The target is a rhodanese domain-containing protein from Pseudomonadota.

Target sequence: MLKRTWMKWAAVAALALGASLPALAADTPATLTGVKVVSADEVKKMLDAGVPVIDTRVAAEYAEKTIKGAKSVPYREKSSKDVKFDASLDQFDLSKLPSDKAAPLVFFCNAGECWKSYKASVAAQKAGYTKINWFRGGFPEWSAKGLPTQ

Starting minibinder sequence: QPPNLAAMSPAERERELEELYAEAQEFMAEYKADPDEYLEYQANKLRYTPDPEVAADIRIYLEFLQRRFAEERASGGGGGHGRRQ

Folding the sequences together gives this model.
């Protein structure tokens, strides 16, 4: 059993960084054409109905705590946080998604400032998935509502 | 309980940070995370923690990590990144 002290502590010198507040990193848009934006309660119903729920955060976040029943498929983001992002800079293993592209699935990451689930939704859409649900509120919304985690 | 890195003497702080770094390397190896992903993991903890003492420690640790990762990249870089010939 590993020590998970990072859940309680460990810091950034924002230092300097105070000045580097991230470029005012833009939040994700509230919508994505062709993709349904869903709430935590809708995700809970879909999860209970057997719809795959995919955590696109870094693997360490998934391992620490995630939505109960979620599968880890990290979106490894190197592109800018912009709707015109260059997906060729990123890595996302589409082979880990369900093979039935007509079946529904759900993507999430952290809250609205996390682009990983937005970009995963775009990638899946381009790959031919037709029933994509985007849980934009992500793990923070799920956790704040006290919904089941693992 | 956060270790309260800011309250430590410089020598104590450095020892604690190196111990945390060893744990970070084990964690990254276990989860196949690169340094950028580990930094993101810690930055997200900072973003979502309500505890100002935890936030203060995370800030110190991230500054250390950025420096330490840069040092390792420079000393271990055989492939040409970091090399300007």
């Amino acid at each position: 059993m590993l020590k998970r002290t990072w859940m309680k502590w460990a810091a950034v010198a924002a230092l300097a960084l105070g000045a580097s507040l991230p470029a005012l990193a833009a939040d994700t848009p509230a919508t994505l054409t062709g993709v349904k934006v869903v709430s935590a309660d809708e995700v809970k119903k879909m999860l209970d109905a057997g719809v795959p729920v995919i955590d696109t955060r870094v693997a360490a976040e998934y391992a620490e705590k995630t939505i109960k029943g979620a599968k880890s498929v990290p979106y490894r983001e190197k592109s800018s946080k912009d709707v015109k992002f260059d997906a060729s800079l990123d890595q996302f293993d589409l082979s880990k998604l369900p093979s039935d592209k007509a079946a529904p699935l759900v993507f999430f990451c952290n809250a609205g400032e996390c682009w990983k689930s937005y970009k995963a939704s775009v990638a899946a859409q381009k790959a031919g998935y037709t029933k994509i649900n985007w849980f934009r509120g992500g793990f923070p919304e799920w956790s704040a509502k006290g919904l089941p985690t693992q | 309980q956060p270790p309260n890195l800011a309250a430590m003497s410089p020598a104590e702080r450095e020892r604690e940070l190196e111990e945390l770094y060893a744990e970070a390397q084990e964690f990254m190896a276990e989860y196949k995370a690169d340094p950028d992903e580990y930094l993101e993991y810690q930055a997200n903890k900072l973003r979502y923690t309500p505890d100002p003492e935890v936030a203060a420690d995370i800030r110190i640790y991230l500054e250390f990590l950025q420096r330490r990762f840069a040092e390792e990249r420079a000393s271990g870089g055989g492939g040409g990144h970091g090399r300007r010939q």

All structures and binding effects described here are computed predictions, and none has been measured.

## Mutant 1: Tyr48, Tyr61

The binder gets methionine in place of both Tyr48 and Tyr61. Tyr48, on helix 2, rests against target Asn110 and Pro140 and hydrogen-bonds to target Glu113 and the Ala111 backbone. Tyr61, on helix 3, only grazes target Trp6.

Predicted binding is reduced, so the starting design remains the running best. The mutant cannot be placed reliably on the target. Losing the Tyr48 ring and hydroxyl is the likelier cause, though the mutations are not tested separately.

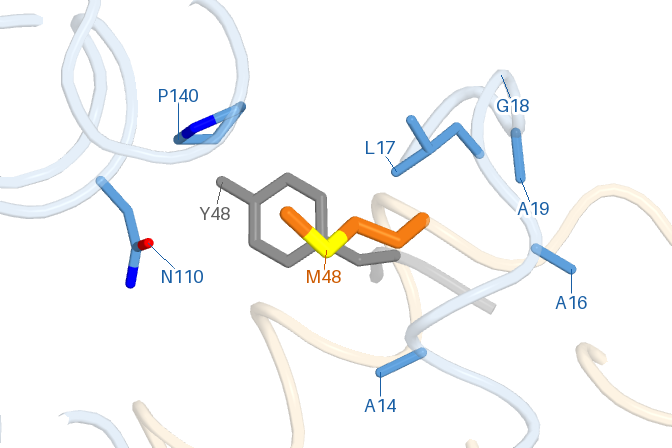
Methionine (orange) in place of binder Tyr48 (gray), with target residues in blue, including Asn110 and Pro140. The close-ups each come from a single predicted structure, whose polar contacts are dashed; a bond that most other predictions lack is treated as absent in the text.

## Mutant 2: Pro3, Val54, Tyr61

This mutant has leucine in place of Pro3, glutamate in place of Val54 and phenylalanine in place of Tyr61. Pro3, in the N-terminal loop, lies against target Trp9. On helix 3, Val54 brushes target Trp9 and Ala10, and Tyr61 brushes target Trp6.

Predicted binding is essentially unchanged, and the mutations are dropped. In a shifted pose, Glu54 meets target Trp9 and binder Tyr31 gains target Ala60, while Leu3 and Phe61 only skim target Trp6. The gains and losses may cancel.

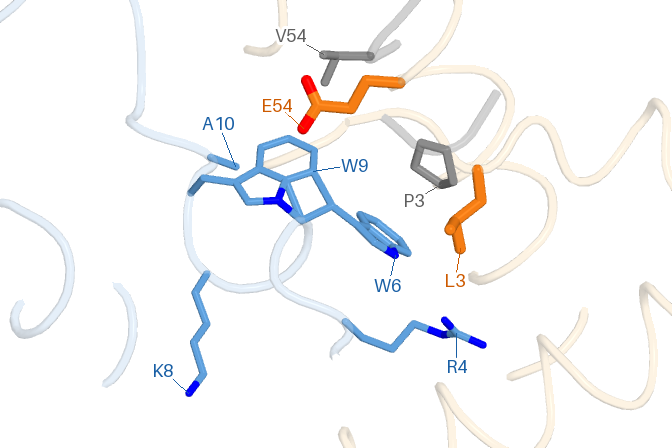
Glutamate in place of Val54 and leucine in place of Pro3, with target Trp6, Trp9 and Ala10.

## Mutant 3: Ala24, Glu37, Tyr38

Isoleucine goes in place of Ala24 on helix 1, with tryptophan in place of Glu37 and methionine in place of Tyr38 on helix 2. Only Glu37 has steady contacts, touching target Val58 and forming a salt bridge with target Arg76.

Predicted affinity falls sharply, and no dependable pose emerges. A bulky, neutral indole cannot keep the salt bridge, which may explain the drop, although the other mutations could disturb the binder's fold.

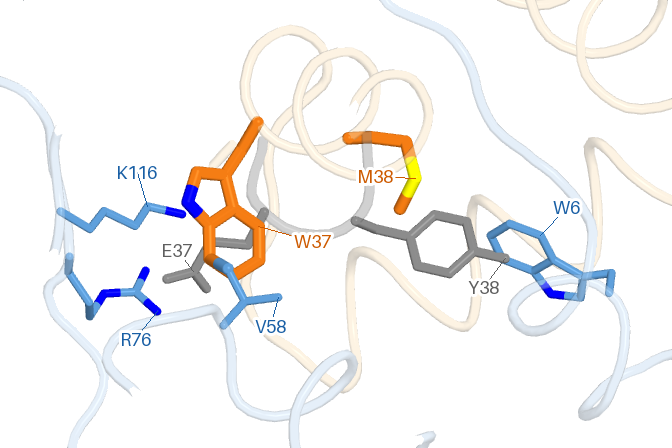
Tryptophan in place of Glu37 and methionine in place of Tyr38, with target Val58 and Arg76.

## Mutant 4: Glu37, Tyr41, Ala56

The mutations are asparagine in place of Glu37, phenylalanine in place of Tyr41 and arginine in place of Ala56. Glu37 pairs with target Arg76. Tyr41, a turn along helix 2, covers target Ala60, Glu61 and Glu64 and hydrogen-bonds to the last. Ala56, on helix 3, has no stable contact.

The mutant scores far below the running best. Its placement is uncertain, plausibly because both the Glu37 charge and the Tyr41 hydroxyl are gone.

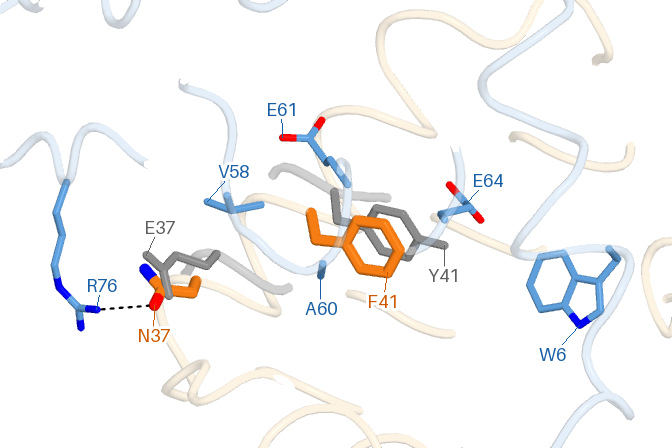
Phenylalanine in place of Tyr41 and asparagine in place of Glu37, with target Ala60, Glu61, Glu64 and Arg76.

## Mutant 5: Glu40, Gly82

Here aspartate stands in place of Glu40 and arginine in place of Gly82. Glu40, on helix 2, forms a salt bridge with target Lys116 but sits near the like charge of target Glu77. Gly82, in the tail, makes no lasting contact.

The pair is predicted to strengthen binding, and this mutant becomes the running best. Asp40 keeps the bridge, now with target Glu61 as its acidic neighbor, and Arg82 finds no partner. As the pose shifts, the binder's Lys32 backbone hydrogen-bonds to target Arg76, and binder Tyr31 trades target Ala63 for Ala60. Binder Asp34 loses target Arg76, and binder Glu37 loses target Val58. The shorter acid may seat helix 2 better, but its effect is not isolated.

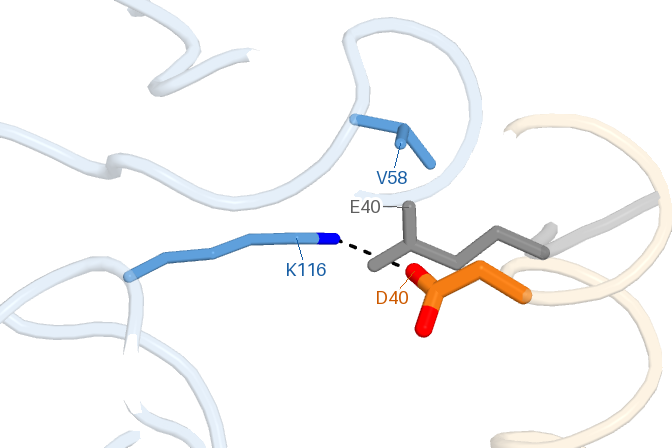
Aspartate in place of Glu40, with target Val58 and Lys116.

## Mutant 6: Glu23, Asp36, Tyr48

This mutant carries lysine in place of Glu23, isoleucine in place of Asp36 and phenylalanine in place of Tyr48. Glu23, on helix 1, touches target Leu2 and Thr5. On helix 2, Asp36 pairs with target Lys78, and Tyr48 hydrogen-bonds to target Ala111 and Glu113.

Predicted binding is greatly reduced, with no trustworthy pose. The reversed charge, the lost salt bridge and the missing hydroxyl could each contribute.

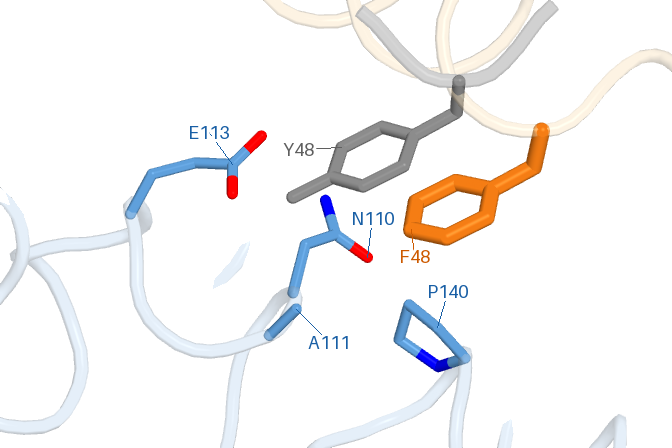
Phenylalanine in place of Tyr48, with target Asn110, Ala111, Glu113 and Pro140.

## Mutant 7: Glu37, Arg47, Ile58

Tyrosine goes in place of Glu37, histidine in place of Arg47 and tyrosine in place of Ile58. Glu37 and Arg47, toward opposite ends of helix 2, form salt bridges with target Arg76 and Glu113 respectively. Ile58, on helix 3, lightly touches target Trp9.

The set is expected to reduce affinity substantially. No pose is convincing, perhaps because neither tyrosine nor a mostly neutral histidine replaces the charges that hold helix 2.

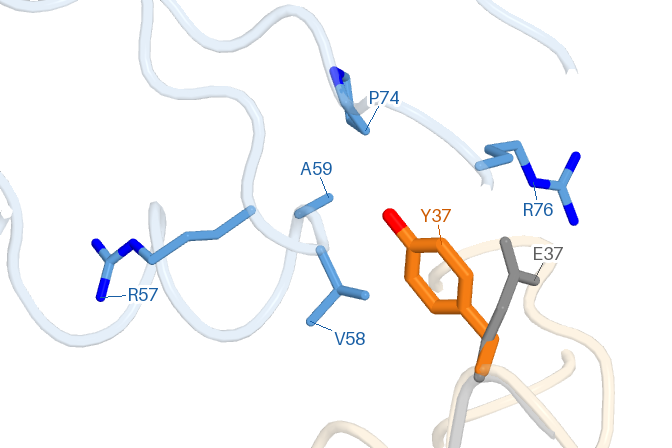
Tyrosine in place of Glu37, overlaid on the earlier design's pose, with target Val58 and Arg76.

## Mutant 8: Tyr38, Tyr48, Arg83

The binder takes histidine in place of Tyr38, arginine in place of Tyr48 and asparagine in place of Arg83 in the tail. Of these, only Tyr48 steadily engages the target, at Asn110, Ala111, Glu113 and Pro140.

Predicted affinity falls steeply. Arg48 retains only target Pro140, and the pose shifts, returning binder Tyr31 to target Ala63 and binder Glu37 to target Val58. Arginine might seem suited to target Glu113, but no salt bridge forms, and the lost tyrosine contacts probably matter most.

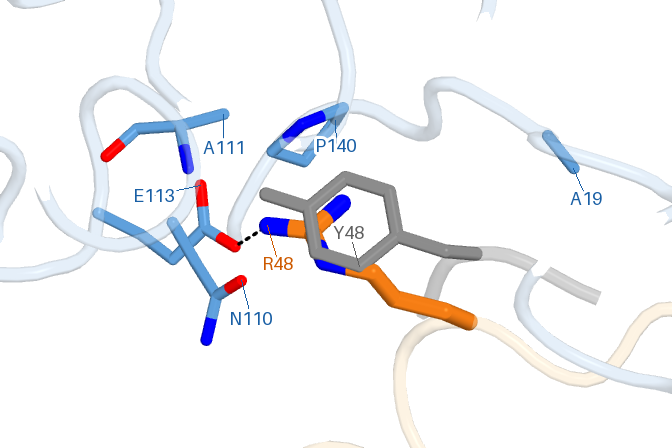
Arginine in place of Tyr48, with target Asn110, Ala111, Glu113 and Pro140.

## Mutant 9: Ala43, Arg47

Helix 2 receives lysine in place of Ala43 and methionine in place of Arg47. Ala43 has no regular partner, whereas Arg47 lies along target Glu113 and pairs with its charge.

This mutant scores below the running best. Met47 still touches target Glu113, and Lys43 makes no steady contact, which suggests that packing alone cannot replace the salt bridge.

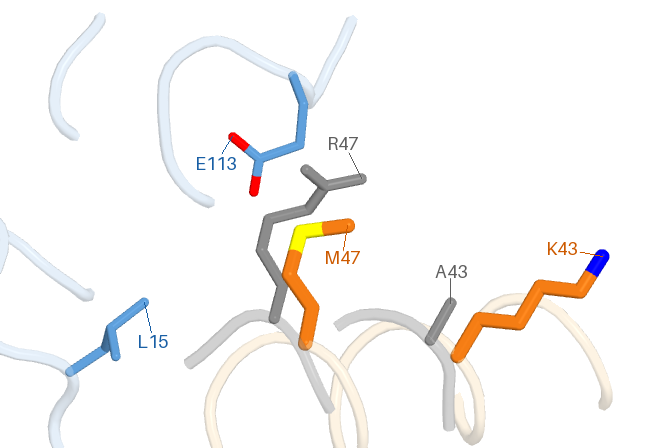
Methionine in place of Arg47 and lysine in place of Ala43, with target Leu15 and Glu113.

## Mutant 10: Asp34, Tyr41

The mutations are tryptophan in place of Asp34 and asparagine in place of Tyr41. Asp34, in the loop after helix 1, pairs with target Lys78. Tyr41 contacts target Trp6, Val58, Ala60 and Glu61 and hydrogen-bonds to target Glu64.

Together they are predicted to weaken binding. In an altered pose, Trp34 spreads over target Arg76, Lys78 and Gln91, while Asn41 scarcely reaches target Ala60 and Glu61. The new packing apparently fails to repay the lost ring and salt bridge.

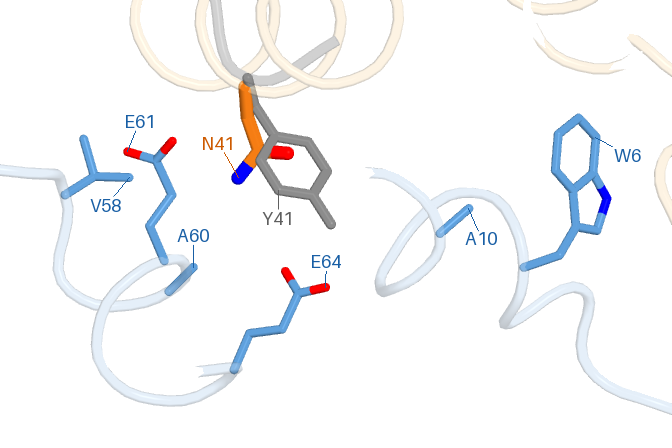
Asparagine in place of Tyr41, with target Trp6, Val58, Ala60, Glu61 and Glu64.

## Mutant 11: Glu30, Asn44, Leu62

This mutant has proline in place of Glu30, isoleucine in place of Asn44 and aspartate in place of Leu62, on helices 1, 2 and 3 respectively. Only Asn44 has a steady contact, a hydrogen bond to target Glu61.

Predicted binding is much reduced, and the pose is unresolved. Isoleucine cannot supply that hydrogen bond, but the fold may also suffer, since proline disrupts helices and aspartate is a poor substitute for a hydrophobic leucine.

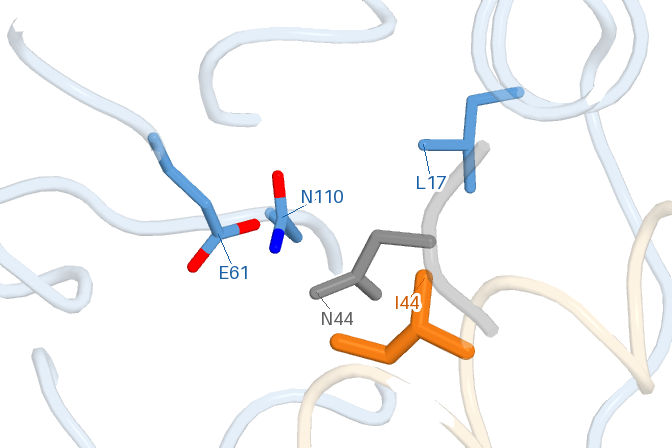
Isoleucine in place of Asn44, with target Leu17, Glu61 and Asn110.

## Mutant 12: Tyr48, Arg83

Serine goes in place of Tyr48 and glutamate in place of Arg83. Tyr48 occupies the site formed by target Asn110, Ala111, Glu113 and Pro140, while Arg83 has no consistent contact.

The result scores far below the running best. The binder shifts, bringing its Glu37 against target Arg76, but Ser48 merely grazes target Ala14 and Glu83 stays unengaged. A hydroxyl seems of little use here without a ring to give it reach.

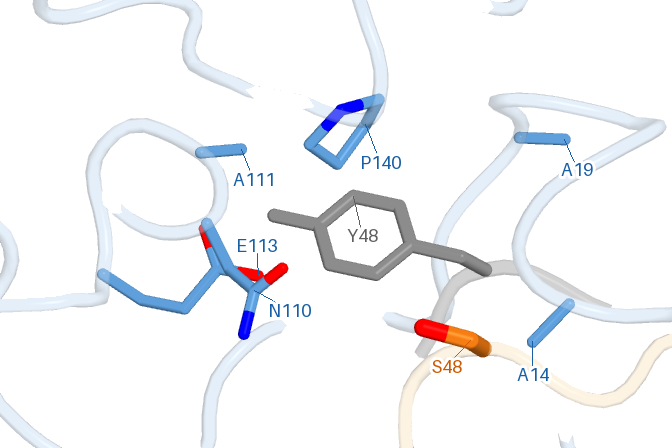
Serine in place of Tyr48, with target Ala14, Asn110, Ala111, Glu113 and Pro140.

## Mutant 13: Asp34, Glu37, Tyr48

The binder gets leucine in place of Asp34, tyrosine in place of Glu37 and alanine in place of Tyr48. The acids pair with target Lys78 and Arg76 respectively, and Tyr48 hydrogen-bonds to target Ala111 and Glu113.

A large fall in predicted affinity follows, with no reliable placement. Removing polar anchors at both ends of helix 2 is a likely reason.

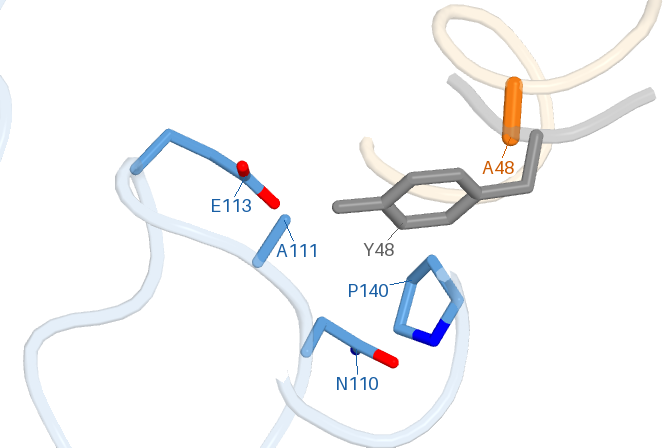
Alanine in place of Tyr48, overlaid on the earlier design's pose, with target Asn110, Ala111, Glu113 and Pro140.

## Mutant 14: Phe27, Ala33, Tyr61

Isoleucine stands in place of Phe27, glutamate in place of Ala33 and phenylalanine in place of Tyr61. Phe27, on helix 1, rests on target Ala60. Loop residue Ala33 skims target Arg76, and Tyr61 now has no steady contact.

Predicted affinity rises, making this the running best. Glu33 hydrogen-bonds to the backbone of target Ala59 and Ala60, Phe61 meets target Met7, and Ile27 only brushes target Ala60. The shifted pose also restores binder Tyr31 to target Ala63 and binder Glu37 to target Val58. A carboxylate suits the free backbone NH groups at the start of a helix, so Glu33 may help by capping the target's helix, though it does not act alone here.

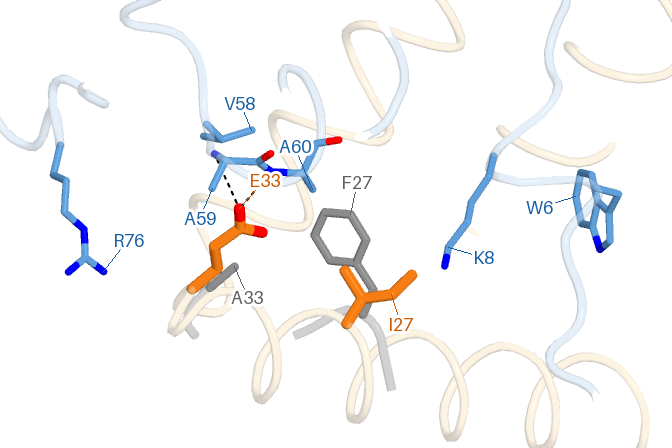
Glutamate in place of Ala33 and isoleucine in place of Phe27, with target Ala59, Ala60 and Arg76.

## Mutant 15: Pro3, Ile27, Glu33

Leucine goes in place of both Pro3 and Ile27, and alanine in place of Glu33. Pro3 lies against target Trp6, Ile27 grazes target Ala60, and Glu33 bonds to the target backbone at Ala59 and Ala60.

Predicted binding is reduced. Leu27 makes fuller contact with target Ala60, but Leu3 and Ala33 have no steady partners. This fits a useful role for Glu33 without proving it.

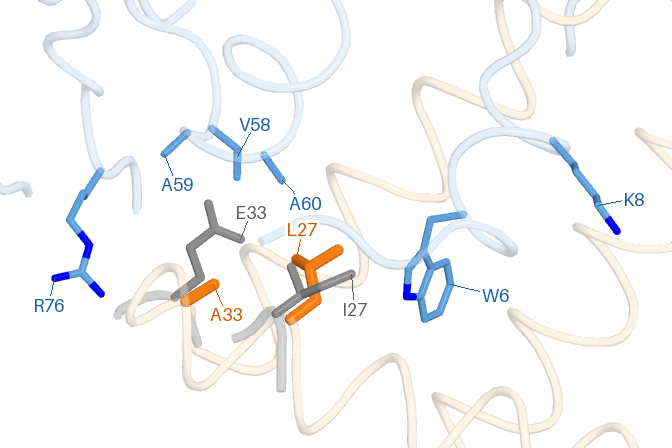
Alanine in place of Glu33 and leucine in place of Ile27, with target Ala59 and Ala60.

## Mutant 16: Tyr31, Glu33, Asp40

This mutant carries glutamate in place of Tyr31, glutamine in place of Glu33 and glutamate in place of Asp40. Tyr31, on helix 1, covers target Ala59, Ala60 and Ala63. Glu33 bonds to the backbone there, and Asp40 pairs with target Lys116.

The combination is predicted to weaken binding greatly. Glu31 keeps only target Ala59, Gln33 loses the hydrogen bonds, and Glu40 holds its bridge but again approaches target Glu77. The alanine patch probably disfavors a charge at binder position 31, and a neutral amide may cap the helix less well.

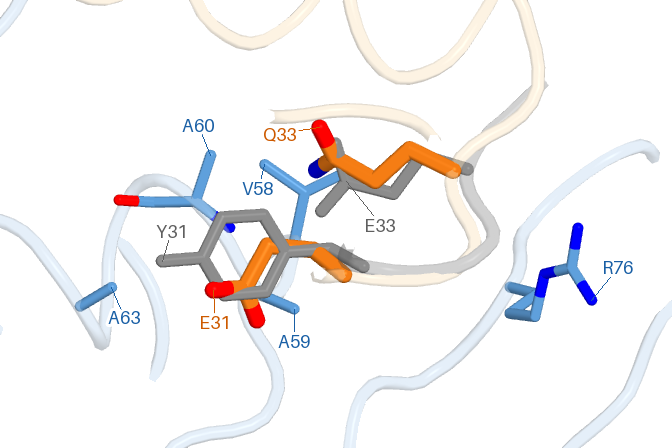
Glutamate in place of Tyr31 and glutamine in place of Glu33, with target Ala59, Ala60 and Ala63.

## Mutant 17: Pro3, Tyr31, Pro50

The binder takes leucine in place of both Pro3 and Tyr31, and threonine in place of Pro50. Pro3 touches target Trp6, and Tyr31 covers target Ala59, Ala60 and Ala63. Pro50, in the loop after helix 2, meets target Ala13.

Predicted binding is improved, and all three mutations enter the running best. Leu3 lies on target Lys8 and Trp9, Leu31 on target Trp6, Ala59 and Ala60, and Thr50 on target Ala14. Binder Lys45 and Val54 gain target Trp9, and binder Asp40 no longer crowds target Glu61. Better packing around the tryptophans may be responsible. Leu3 also appears in mutants 2 and 15 without a gain, so any benefit from it may depend on context.

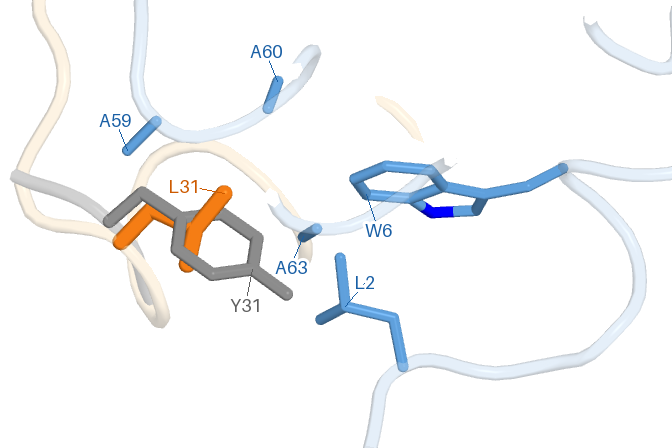
Leucine in place of Tyr31, with target Trp6, Ala59, Ala60 and Ala63.

## Mutant 18: Ile27, Glu30

Helix 1 receives leucine in place of Ile27 and tryptophan in place of Glu30. Both old residues touch target Leu2, and Ile27 also touches target Trp6.

The pair is expected to reduce affinity sharply. Leu27 keeps only target Trp6, and Trp30 finds no stable partner. Farther away, binder Tyr48 loses packing against target Ala111, and binder Val54 leaves target Trp9. Releasing the target's N-terminus may loosen the wider interface.

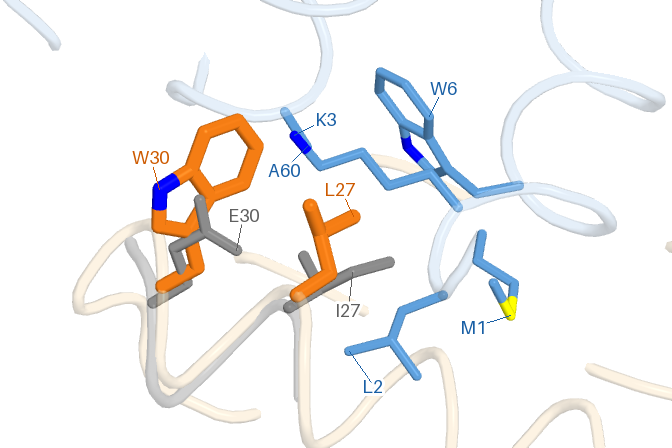
Leucine in place of Ile27 and tryptophan in place of Glu30, with target Leu2 and Trp6.

## Mutant 19: Ala7, Gln42

The mutations are arginine in place of Ala7 and methionine in place of Gln42. Ala7, in the N-terminal loop, has no steady contact, and Gln42, on helix 2, just reaches target Trp9.

This mutant scores above the running best and replaces it. Met42 settles against target Trp9, while Arg7 remains unengaged. Binder Glu23 gains contact with target Lys3 and a hydrogen bond to the target's Arg4 backbone, and binder Glu26 pairs with target Lys3. Flexible, nonpolar methionine suits an indole ring and is the likelier contributor, though an indirect effect of Arg7 is possible.

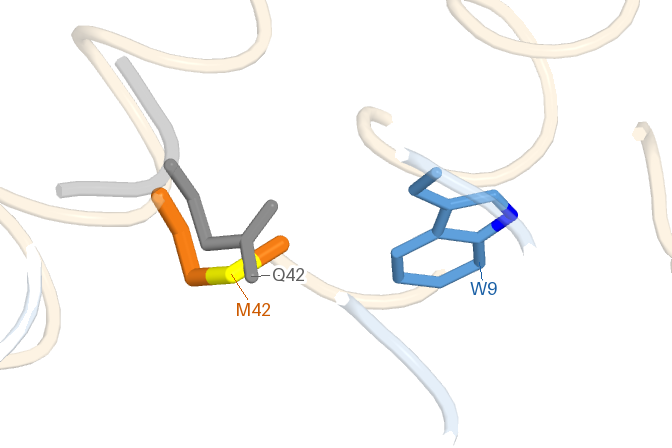
Methionine in place of Gln42, with target Trp9.

## The resulting design

Mutant 19 is the overall best, with predicted binding far better than that of the starting design. It combines the mutations of mutants 5, 14, 17 and 19, giving the binder Leu3, Arg7, Ile27, Leu31, Glu33, Asp40, Met42, Thr50, Phe61 and Arg82, and its interface is modelled with confidence.

Final sequence: QPLNLARMSPAERERELEELYAEAQEIMAELKEDPDEYLDYMANKLRYTTDPEVAADIRIFLEFLQRRFAEERASGGGGGHRRRQ

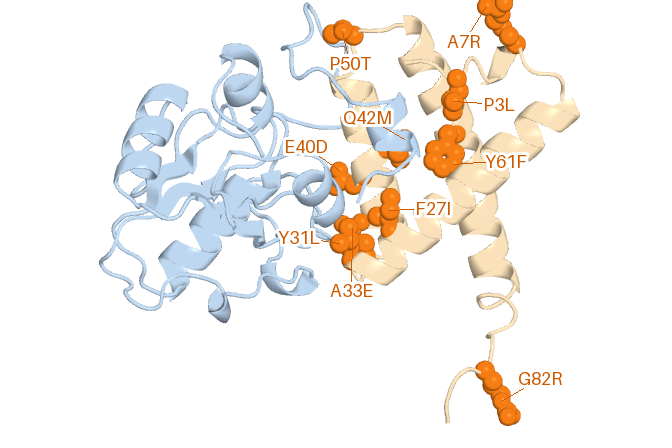
The whole final complex, with the target pale blue, the binder pale orange and side chains that differ from the start as orange spheres.

## What this target wants

The predictions favor a binder whose helix 2 matches the target's polar groups. Tyr48 supplies a ring for target Asn110 and Pro140 and hydrogen bonds to target Ala111 and Glu113, while binder Arg47 pairs with that same glutamate. Binder Tyr41 and Asn44 hydrogen-bond to target Glu64 and Glu61 respectively. Acids at binder positions 34, 36, 37 and 40 meet target Lys78, Arg76 and Lys116, with aspartate the apparent preference at 40.

At target Ala59 and Ala60, the favored designs offer leucine at position 31 for packing and glutamate at 33 for the backbone. They surround target Trp9 with nonpolar side chains, including binder Leu3, Leu20, Met42, Val54, Ile58 and Phe61. Glutamates on helix 1 engage target Lys3 and Arg4.

The predictions argue against replacing binder Tyr48, Tyr41 or Glu37, removing the charge at 33 or 47, or putting an acid at 31. Both mutants with leucine in place of Ile27 also score lower. Because every mutant changes several residues, these preferences are inferences, best supported where a pattern recurs, as at binder Tyr48 and Glu37.